Student: The target is an acyl-CoA hydrolase from Bacillota: MTFRKPSKNYETKMRIRMSSKDVFYGGGVVNGSRSIRLMGDVAERLMIMTEGNEGKCIEYEMIRLYNPIFAGDYLEMVGRIIGEDGSKKKIQCRTFKIATNPKIENQPSAIDVLEEPILCTEFIGTYDSVQ

The starting minibinder is: MIKIYEFIAKFGGKPMKIKVEIDEDGFLLSVEKKFSSDEDEEEFYKYLEKAGEIWWELYKNVSADSTAEEVRKIVKKVLNS

Backbone model:
């Protein structure tokens, strides 16, 4: 496969808040695999936008877990097409934490907007519109 | 300074390579996967859940001063659980 730089910058974003239902252990931590699955929805949206179907992931050349995600975190997931080879698209998805619950006593619904987003998870995968 | 550990994990009888990289900012876990035509993506996500468990256990227990033996012990414990 020989991927070429895409002719246009195709990008899409999704924002979601992590709830207590997303926690896999005590301490409020969310399994990073949860964000990888959600980023799959972002990648499929890019495939729909460019190929007319959600396609199928045929390869992950990279899946990386960098920083923890907790219940109460606000996430922004960004997907970009970074390469094209016929029916195949190389897609980069990144999950950023953009706000969190500061855990202030007497202020359980407080939100702390981060000055810089924190990169939590990432993948680079190849999606193919032809199975 | 980056320390790299590589593990072969088997799930559903197929091997998958897991890399753990540790630097001054923390560490990351990396996975690569090429699907064959008969593989079920949902089985891969079950494996990713295990990878996420490994990541969290390392995040809690490992530092730049940790030895290779300590890291491997944690990974093997999670893989066998």
């Amino acid at each position: 496969m020989t991927f070429r730089k895409p002719s246009k910058n195709y990008e899409t974003k999704m924002r979601i808040r992590m709830s207590s239902k997303d926690v896999f252990y005590g301490g409020g931590v969310v399994n990073g695999s949860r964000s990888i699955r959600l980023m799959g929805d972002v990648a499929e949206r890019l495939m729909i936008m460019t190929e007319g179907n959600e396609g199928k992931c045929i390869e992950y050349e990279m899946i990386r877990l960098y920083n923890p995600i907790f219940a109460g975190d606000y996430l922004e997931m960004v997907g970009r097409i970074i390469g094209e080879d016929g029916s195949k698209k190389k897609i980069q998805c990144r999950t950023f934490k953009i706000a969190t619950n500061p855990k202030i006593e007497n202020q359980p619904s407080a939100i702390d907007v981060l000055e810089e987003p924190i990169l939590c998870t990432e993948f680079i995968g190849t999606y193919d519109s032809v199975q | 300074m980056i320390k790299i550990y590589e593990f072969i994990a088997k799930f559903g009888g197929k091997p998958m390579k897991i890399k753990v990289e540790i630097d001054e900012d923390g560490f990351l876990l990396s996975v690569e996967k090429k699907f064959s035509s008969d593989e079920d993506e949902e089985e891969f996500y079950k494996y990713l859940e295990k990878a996420g468990e490994i990541w969290w256990e390392l995040y809690k227990n490992v530092s730049a001063d940790s030895t290779a033996e300590e890291v491997r012990k944690i990974v093997k414990k999670v893989l066998n659980s």

Where do they meet?

Tutor: The binder's third strand pairs with the target strand spanning C57 to L65. Its first helix covers target I36 and I63, reaching R37 and the loops around Y25 and P68. All structures and outcomes here are computed predictions, not measurements. Each trial modifies the best design so far, the template.

Student: How would E32→S with W55→H change the interaction?

Tutor: They are predicted to strengthen it. Binder W55 hydrogen-bonds to the backbone of target L65; the smaller histidine bonds to both L65 and Y66 backbones, though it packs less widely. Binder position 32 only grazes the target either way. The added bond may explain the gain, but neither replacement is isolated. Both enter the template.

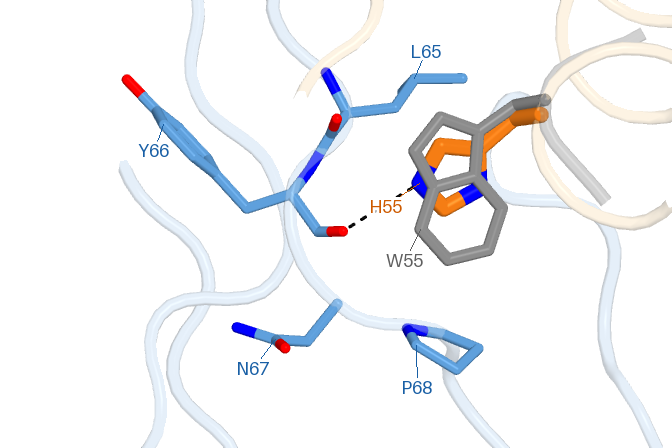
W55→H beside target L65, Y66, N67 and P68, with the old side chain gray, the new orange and the target blue. Throughout, dashed lines are the polar contacts of just the one model drawn; only those that persist from model to model count as bonds in the text.

Student: Do L28→I and Y45→F weaken or strengthen binding?

Tutor: They strengthen predicted binding, and both are kept. Binder I28 rests on target R64 and Y66, as leucine does. Binder F45 gives up a hydrogen bond to target Y60 but adds I36 to its R37 contact, suggesting this spot suits a nonpolar ring.

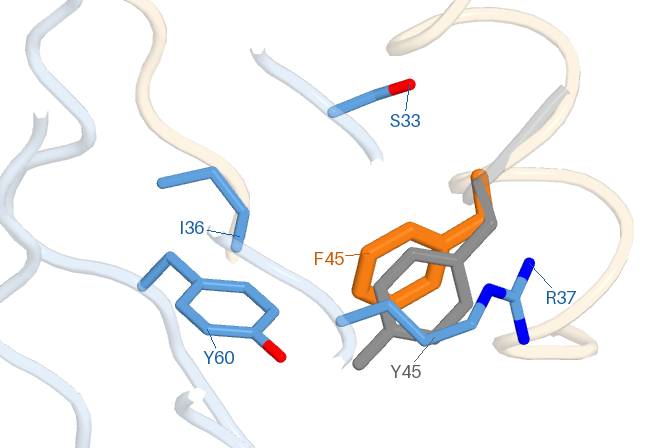
Y45→F beside target S33, I36, R37 and Y60.

Student: Do K34→F and G52→A undermine what the template does well?

Tutor: Yes, modelled binding weakens, so the template stands. Binder F34 still lies against target E59, but without a complementary charge. Binder A52 adds a methyl against target N31 and G32, possibly crowding them, and binder E41 loses its hydrogen bond to target Y60.

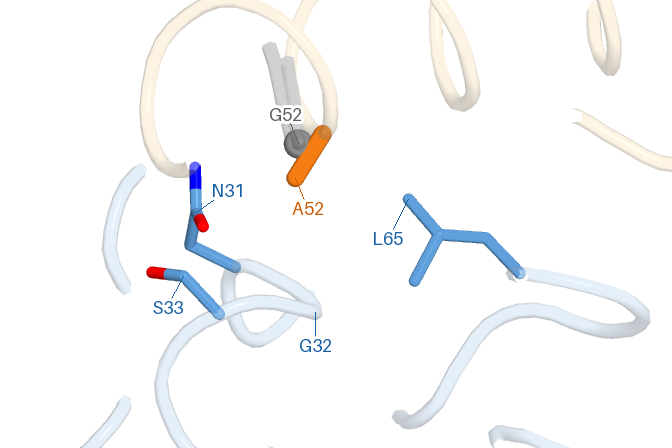
G52→A beside target N31, G32, S33 and L65.

Student: F27→V with E53→Y: good or bad for binding?

Tutor: Good; predicted affinity rises, and both carry forward. Binder position 27 stays peripheral. Binder Y53 loses glutamate's hydrogen bond to target Y25 but still meets F24 and Y25, whose rings may prefer an aromatic neighbor. Binder S30 and Y59 also gain hydrogen bonds to target R64 and N67, respectively.

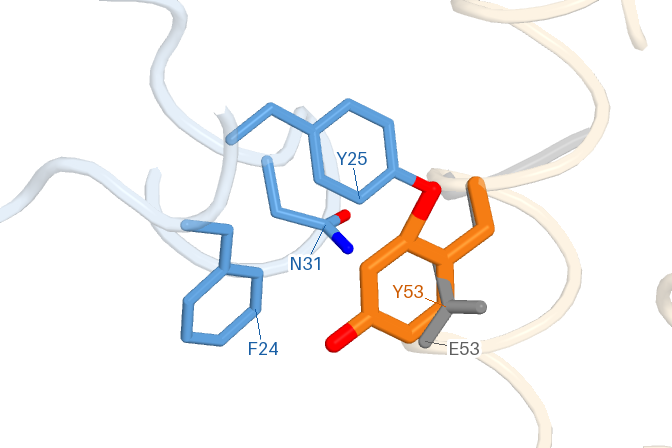
E53→Y beside target F24, Y25 and N31.

Student: Suppose F45→Y and L48→K are introduced. What happens?

Tutor: Binding is expected to weaken sharply, and no reliable complex emerges. In the template, F45 and L48 together cover target I36, Y60 and I63. Burying lysine's charge there is probably costly, though the restored hydroxyl may contribute.

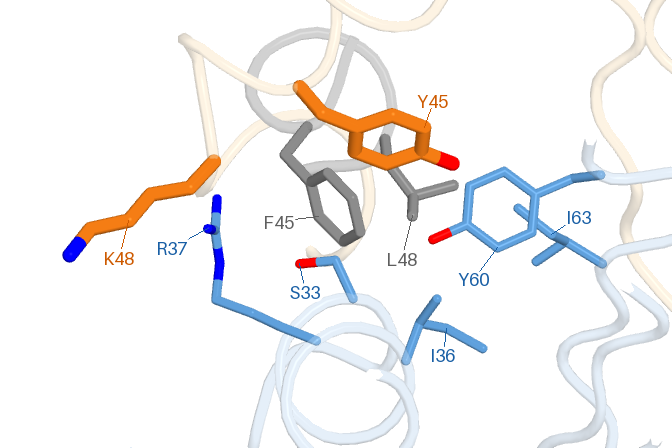
L48→K and F45→Y overlaid on the template's pose, near target I36, R37, Y60 and I63.

Student: Tell me what E42→G with Y59→R does to affinity.

Tutor: It greatly lowers predicted affinity. Glycine removes the salt bridge to target R37 and may loosen the binder's helix. Binder R59 still touches target P68 but loses the bond to N67. Packing against target I63 and F24 also thins.

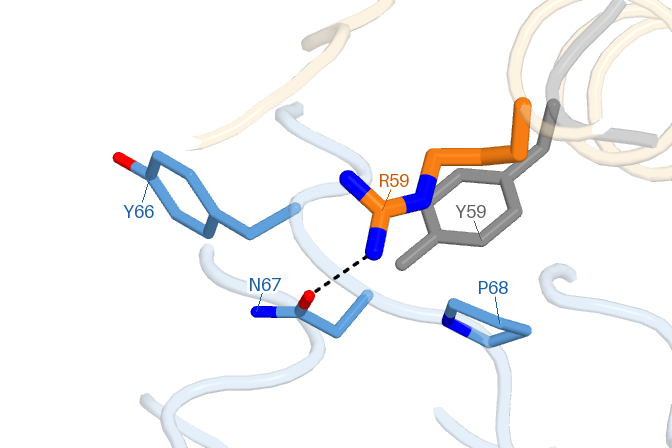
Y59→R beside target Y66, N67 and P68.

Student: How would K33→Q with E42→Q change the interaction?

Tutor: They would weaken it severely in the prediction, leaving the binder's placement uncertain. Template K33 bonds to target Y60 through its backbone, which glutamine could also do. That points tentatively to the lost negative charge facing target R37.

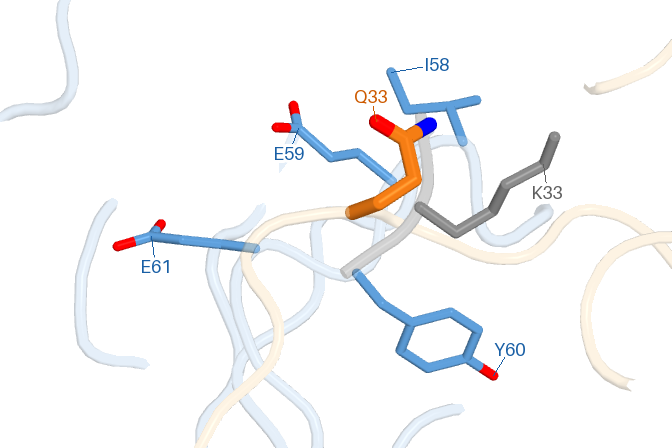
K33→Q overlaid on the template's pose, near target I58, E59, Y60 and E61.

Student: Do L48→M and Y53→V weaken or strengthen binding?

Tutor: Neither; computed binding is steady, so the template stays. Binder M48 keeps target I63 but loses S33 and I36, while binder V53 keeps target F24 but loses Y25. Binder E57 now leans on that tyrosine, perhaps compensating.

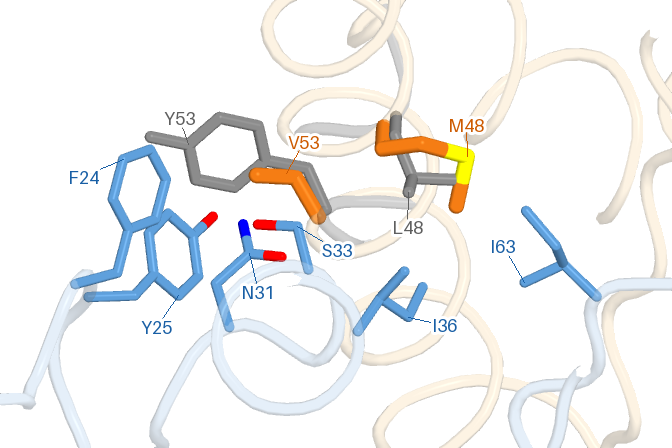
L48→M and Y53→V beside target F24, Y25, S33, I36 and I63.

Student: Do V27→A and E57→N undermine the template?

Tutor: Yes, predicted binding falls steeply, with no dependable docking. Template V27 only brushes target L65 and Y66, and template E57 hardly reaches target Y25, so the contacts don't explain this.

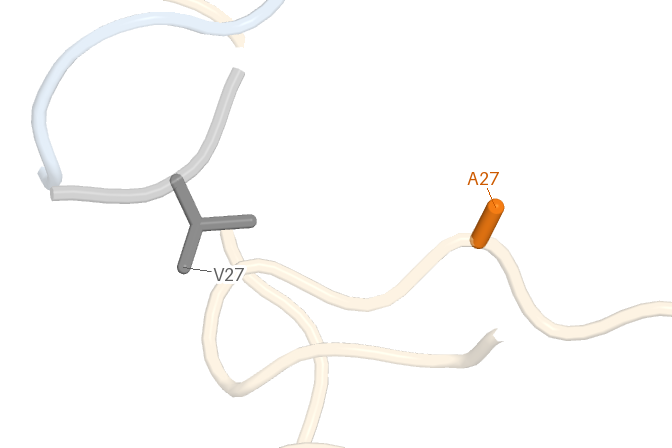
V27→A overlaid on the template's pose, with no target residue close enough to draw.

Student: V31→I with E42→Q: good idea or bad?

Tutor: Bad; expected binding drops heavily, and the binder cannot be placed with confidence. Template V31 pairs backbones with target I63 and nestles against it, so extra bulk might interfere. However, E42→Q again accompanies a large loss, making the missing charge a likely contributor.

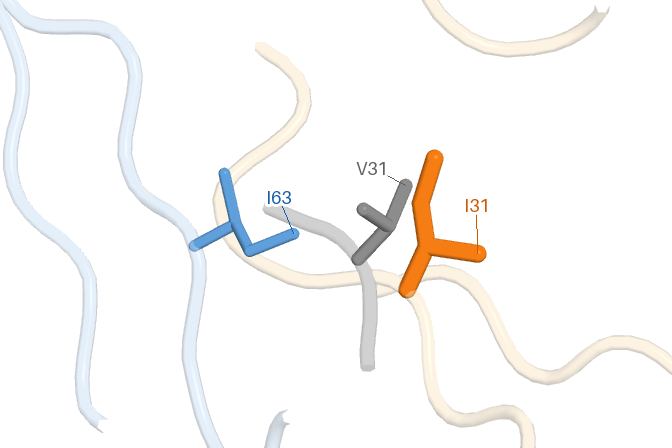
V31→I beside target I63.

Student: Suppose the binder takes S30→F and V31→E. What follows?

Tutor: Much weaker binding is predicted. Binder F30 touches target I63 but forfeits the hydrogen bond to R64. Binder E31 loses both backbone pairing and packing with target I63, plausibly because charge suits that greasy surface poorly. Binder L29 also unpairs from target L65, and a new salt bridge from binder D38 to target K56 doesn't make up the difference.

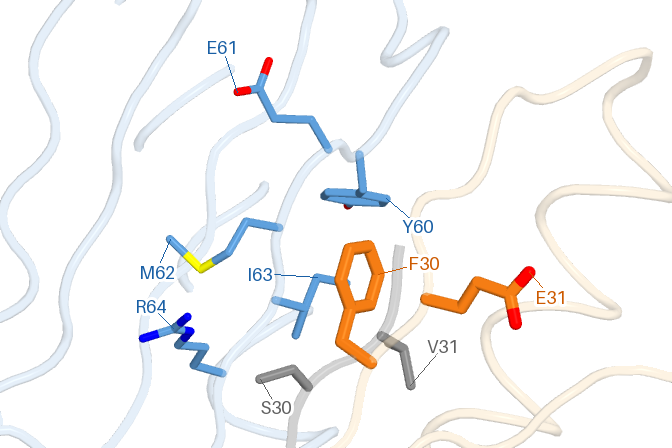
S30→F and V31→E beside target Y60 through R64.

Student: Tell me how K33→R with L48→F affects affinity.

Tutor: It lowers modelled affinity. Binder R33 preserves the backbone bond to target Y60. Binder F48 trades target I36 for L65, while binder V31 stops packing against target I63, so the larger ring may be disturbing its neighbors.

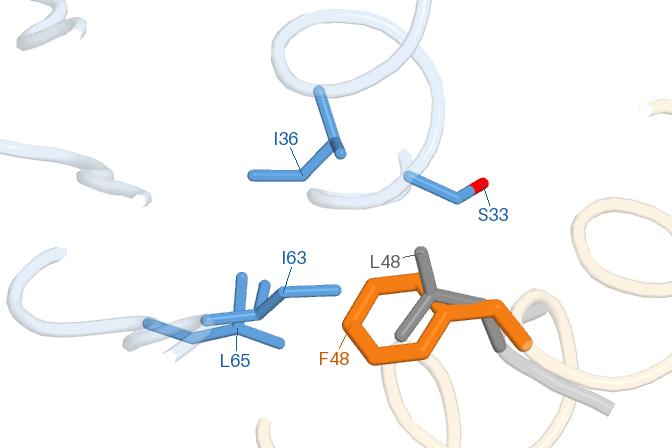
L48→F beside target S33, I36, I63 and L65.

Student: How would E42→D with F45→Y change the interaction?

Tutor: They are predicted to weaken it greatly, with no trustworthy arrangement. Both template residues contact target R37, so shortening the acid while adding a hydroxyl nearby may upset that cluster. Tyrosine does dock in the starting design, so its effect may depend on context.

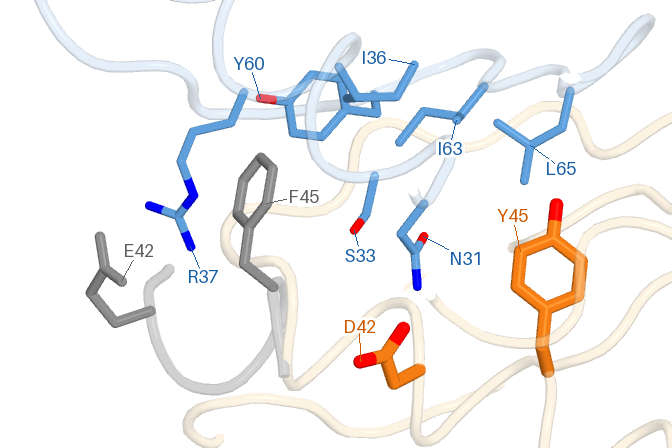
F45→Y and E42→D overlaid on the template's pose, near target I36, R37 and Y60.

Student: Do L48→I and E57→R weaken or strengthen binding?

Tutor: Neither, by prediction, and they aren't kept. Binder I48 retains only target S33, binder R57 makes no lasting contact, and binder E41 loses its bond to target Y60. New packing between binder H55 and target N67 may partly offset this.

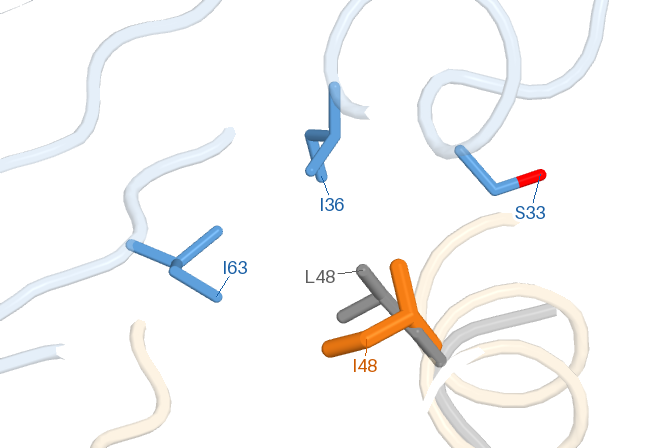
L48→I beside target S33, I36 and I63.

Student: Do S30→Q and E42→D undermine the template?

Tutor: No, predicted binding keeps pace, though the template remains. Binder Q30 keeps the hydrogen bond to target R64 and adds packing there and on M62. Binder D42 still bridges to target R37, so the shorter acid alone seems unlikely to explain its poor showing alongside F45→Y.

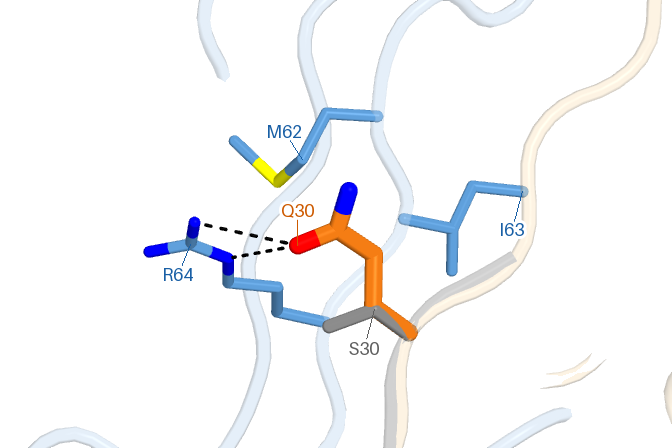
S30→Q beside target M62, I63 and R64.

Student: E42→D with Y53→M: good or bad for binding?

Tutor: Neither, really; computed binding holds, and the template is unchanged. The salt bridge to target R37 survives, and binder H55 gains contact with target N67. Binder M53 covers target F24 and Y25, suggesting a ring isn't essential there.

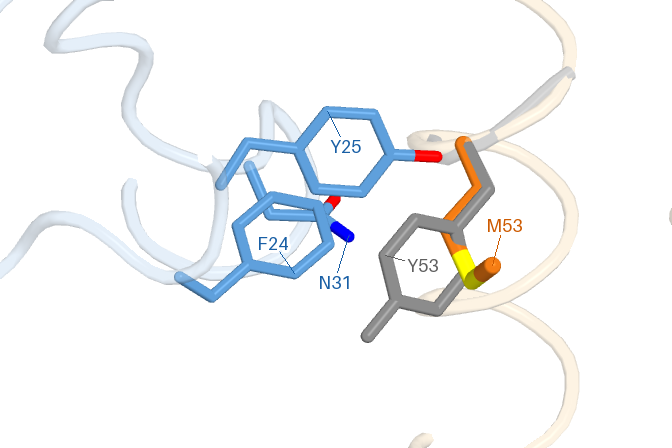
Y53→M beside target F24, Y25 and N31.

Student: Which design is best overall?

Tutor: The one carrying F27→V, L28→I, E32→S, Y45→F, E53→Y and W55→H. Its interface is confidently modelled, and its predicted binding is far better than the start's: MIKIYEFIAKFGGKPMKIKVEIDEDGVILSVSKKFSSDEDEEEFFKYLEKAGYIHWELYKNVSADSTAEEVRKIVKKVLNS

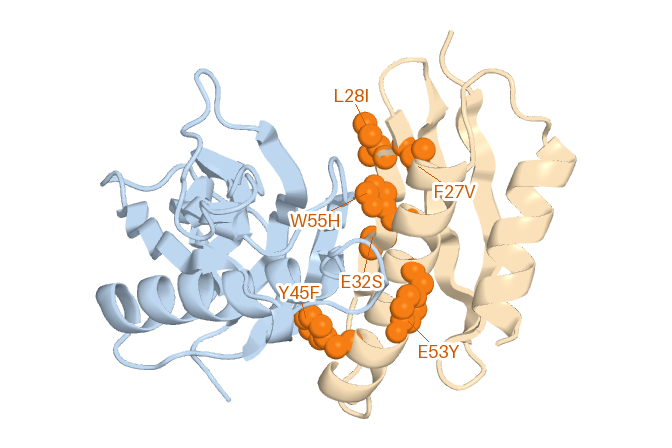
The final complex, with the target pale blue, the binder pale orange and replaced side chains as orange spheres.

Student: What does this target want from a binder?

Tutor: The predictions favor backbone pairing from binder L29, V31, K33 and F35 to the target strand, with a compact nonpolar side chain at 31 and a hydrogen-bonding one at 30.

Along the binder's helix, they favor an acid at 42 facing target R37, phenylalanine at 45, and leucine, methionine or isoleucine at 48. Toward the target loops, they favor a hydrophobic residue at binder 53 and histidine at 55, with binder W56 and Y59 against target P68.

They disfavor charge at binder 31 or 48, a bulky ring at 48, restoring tyrosine at 45 and neutralizing 42. Because the replacements come in pairs, each preference remains an inference.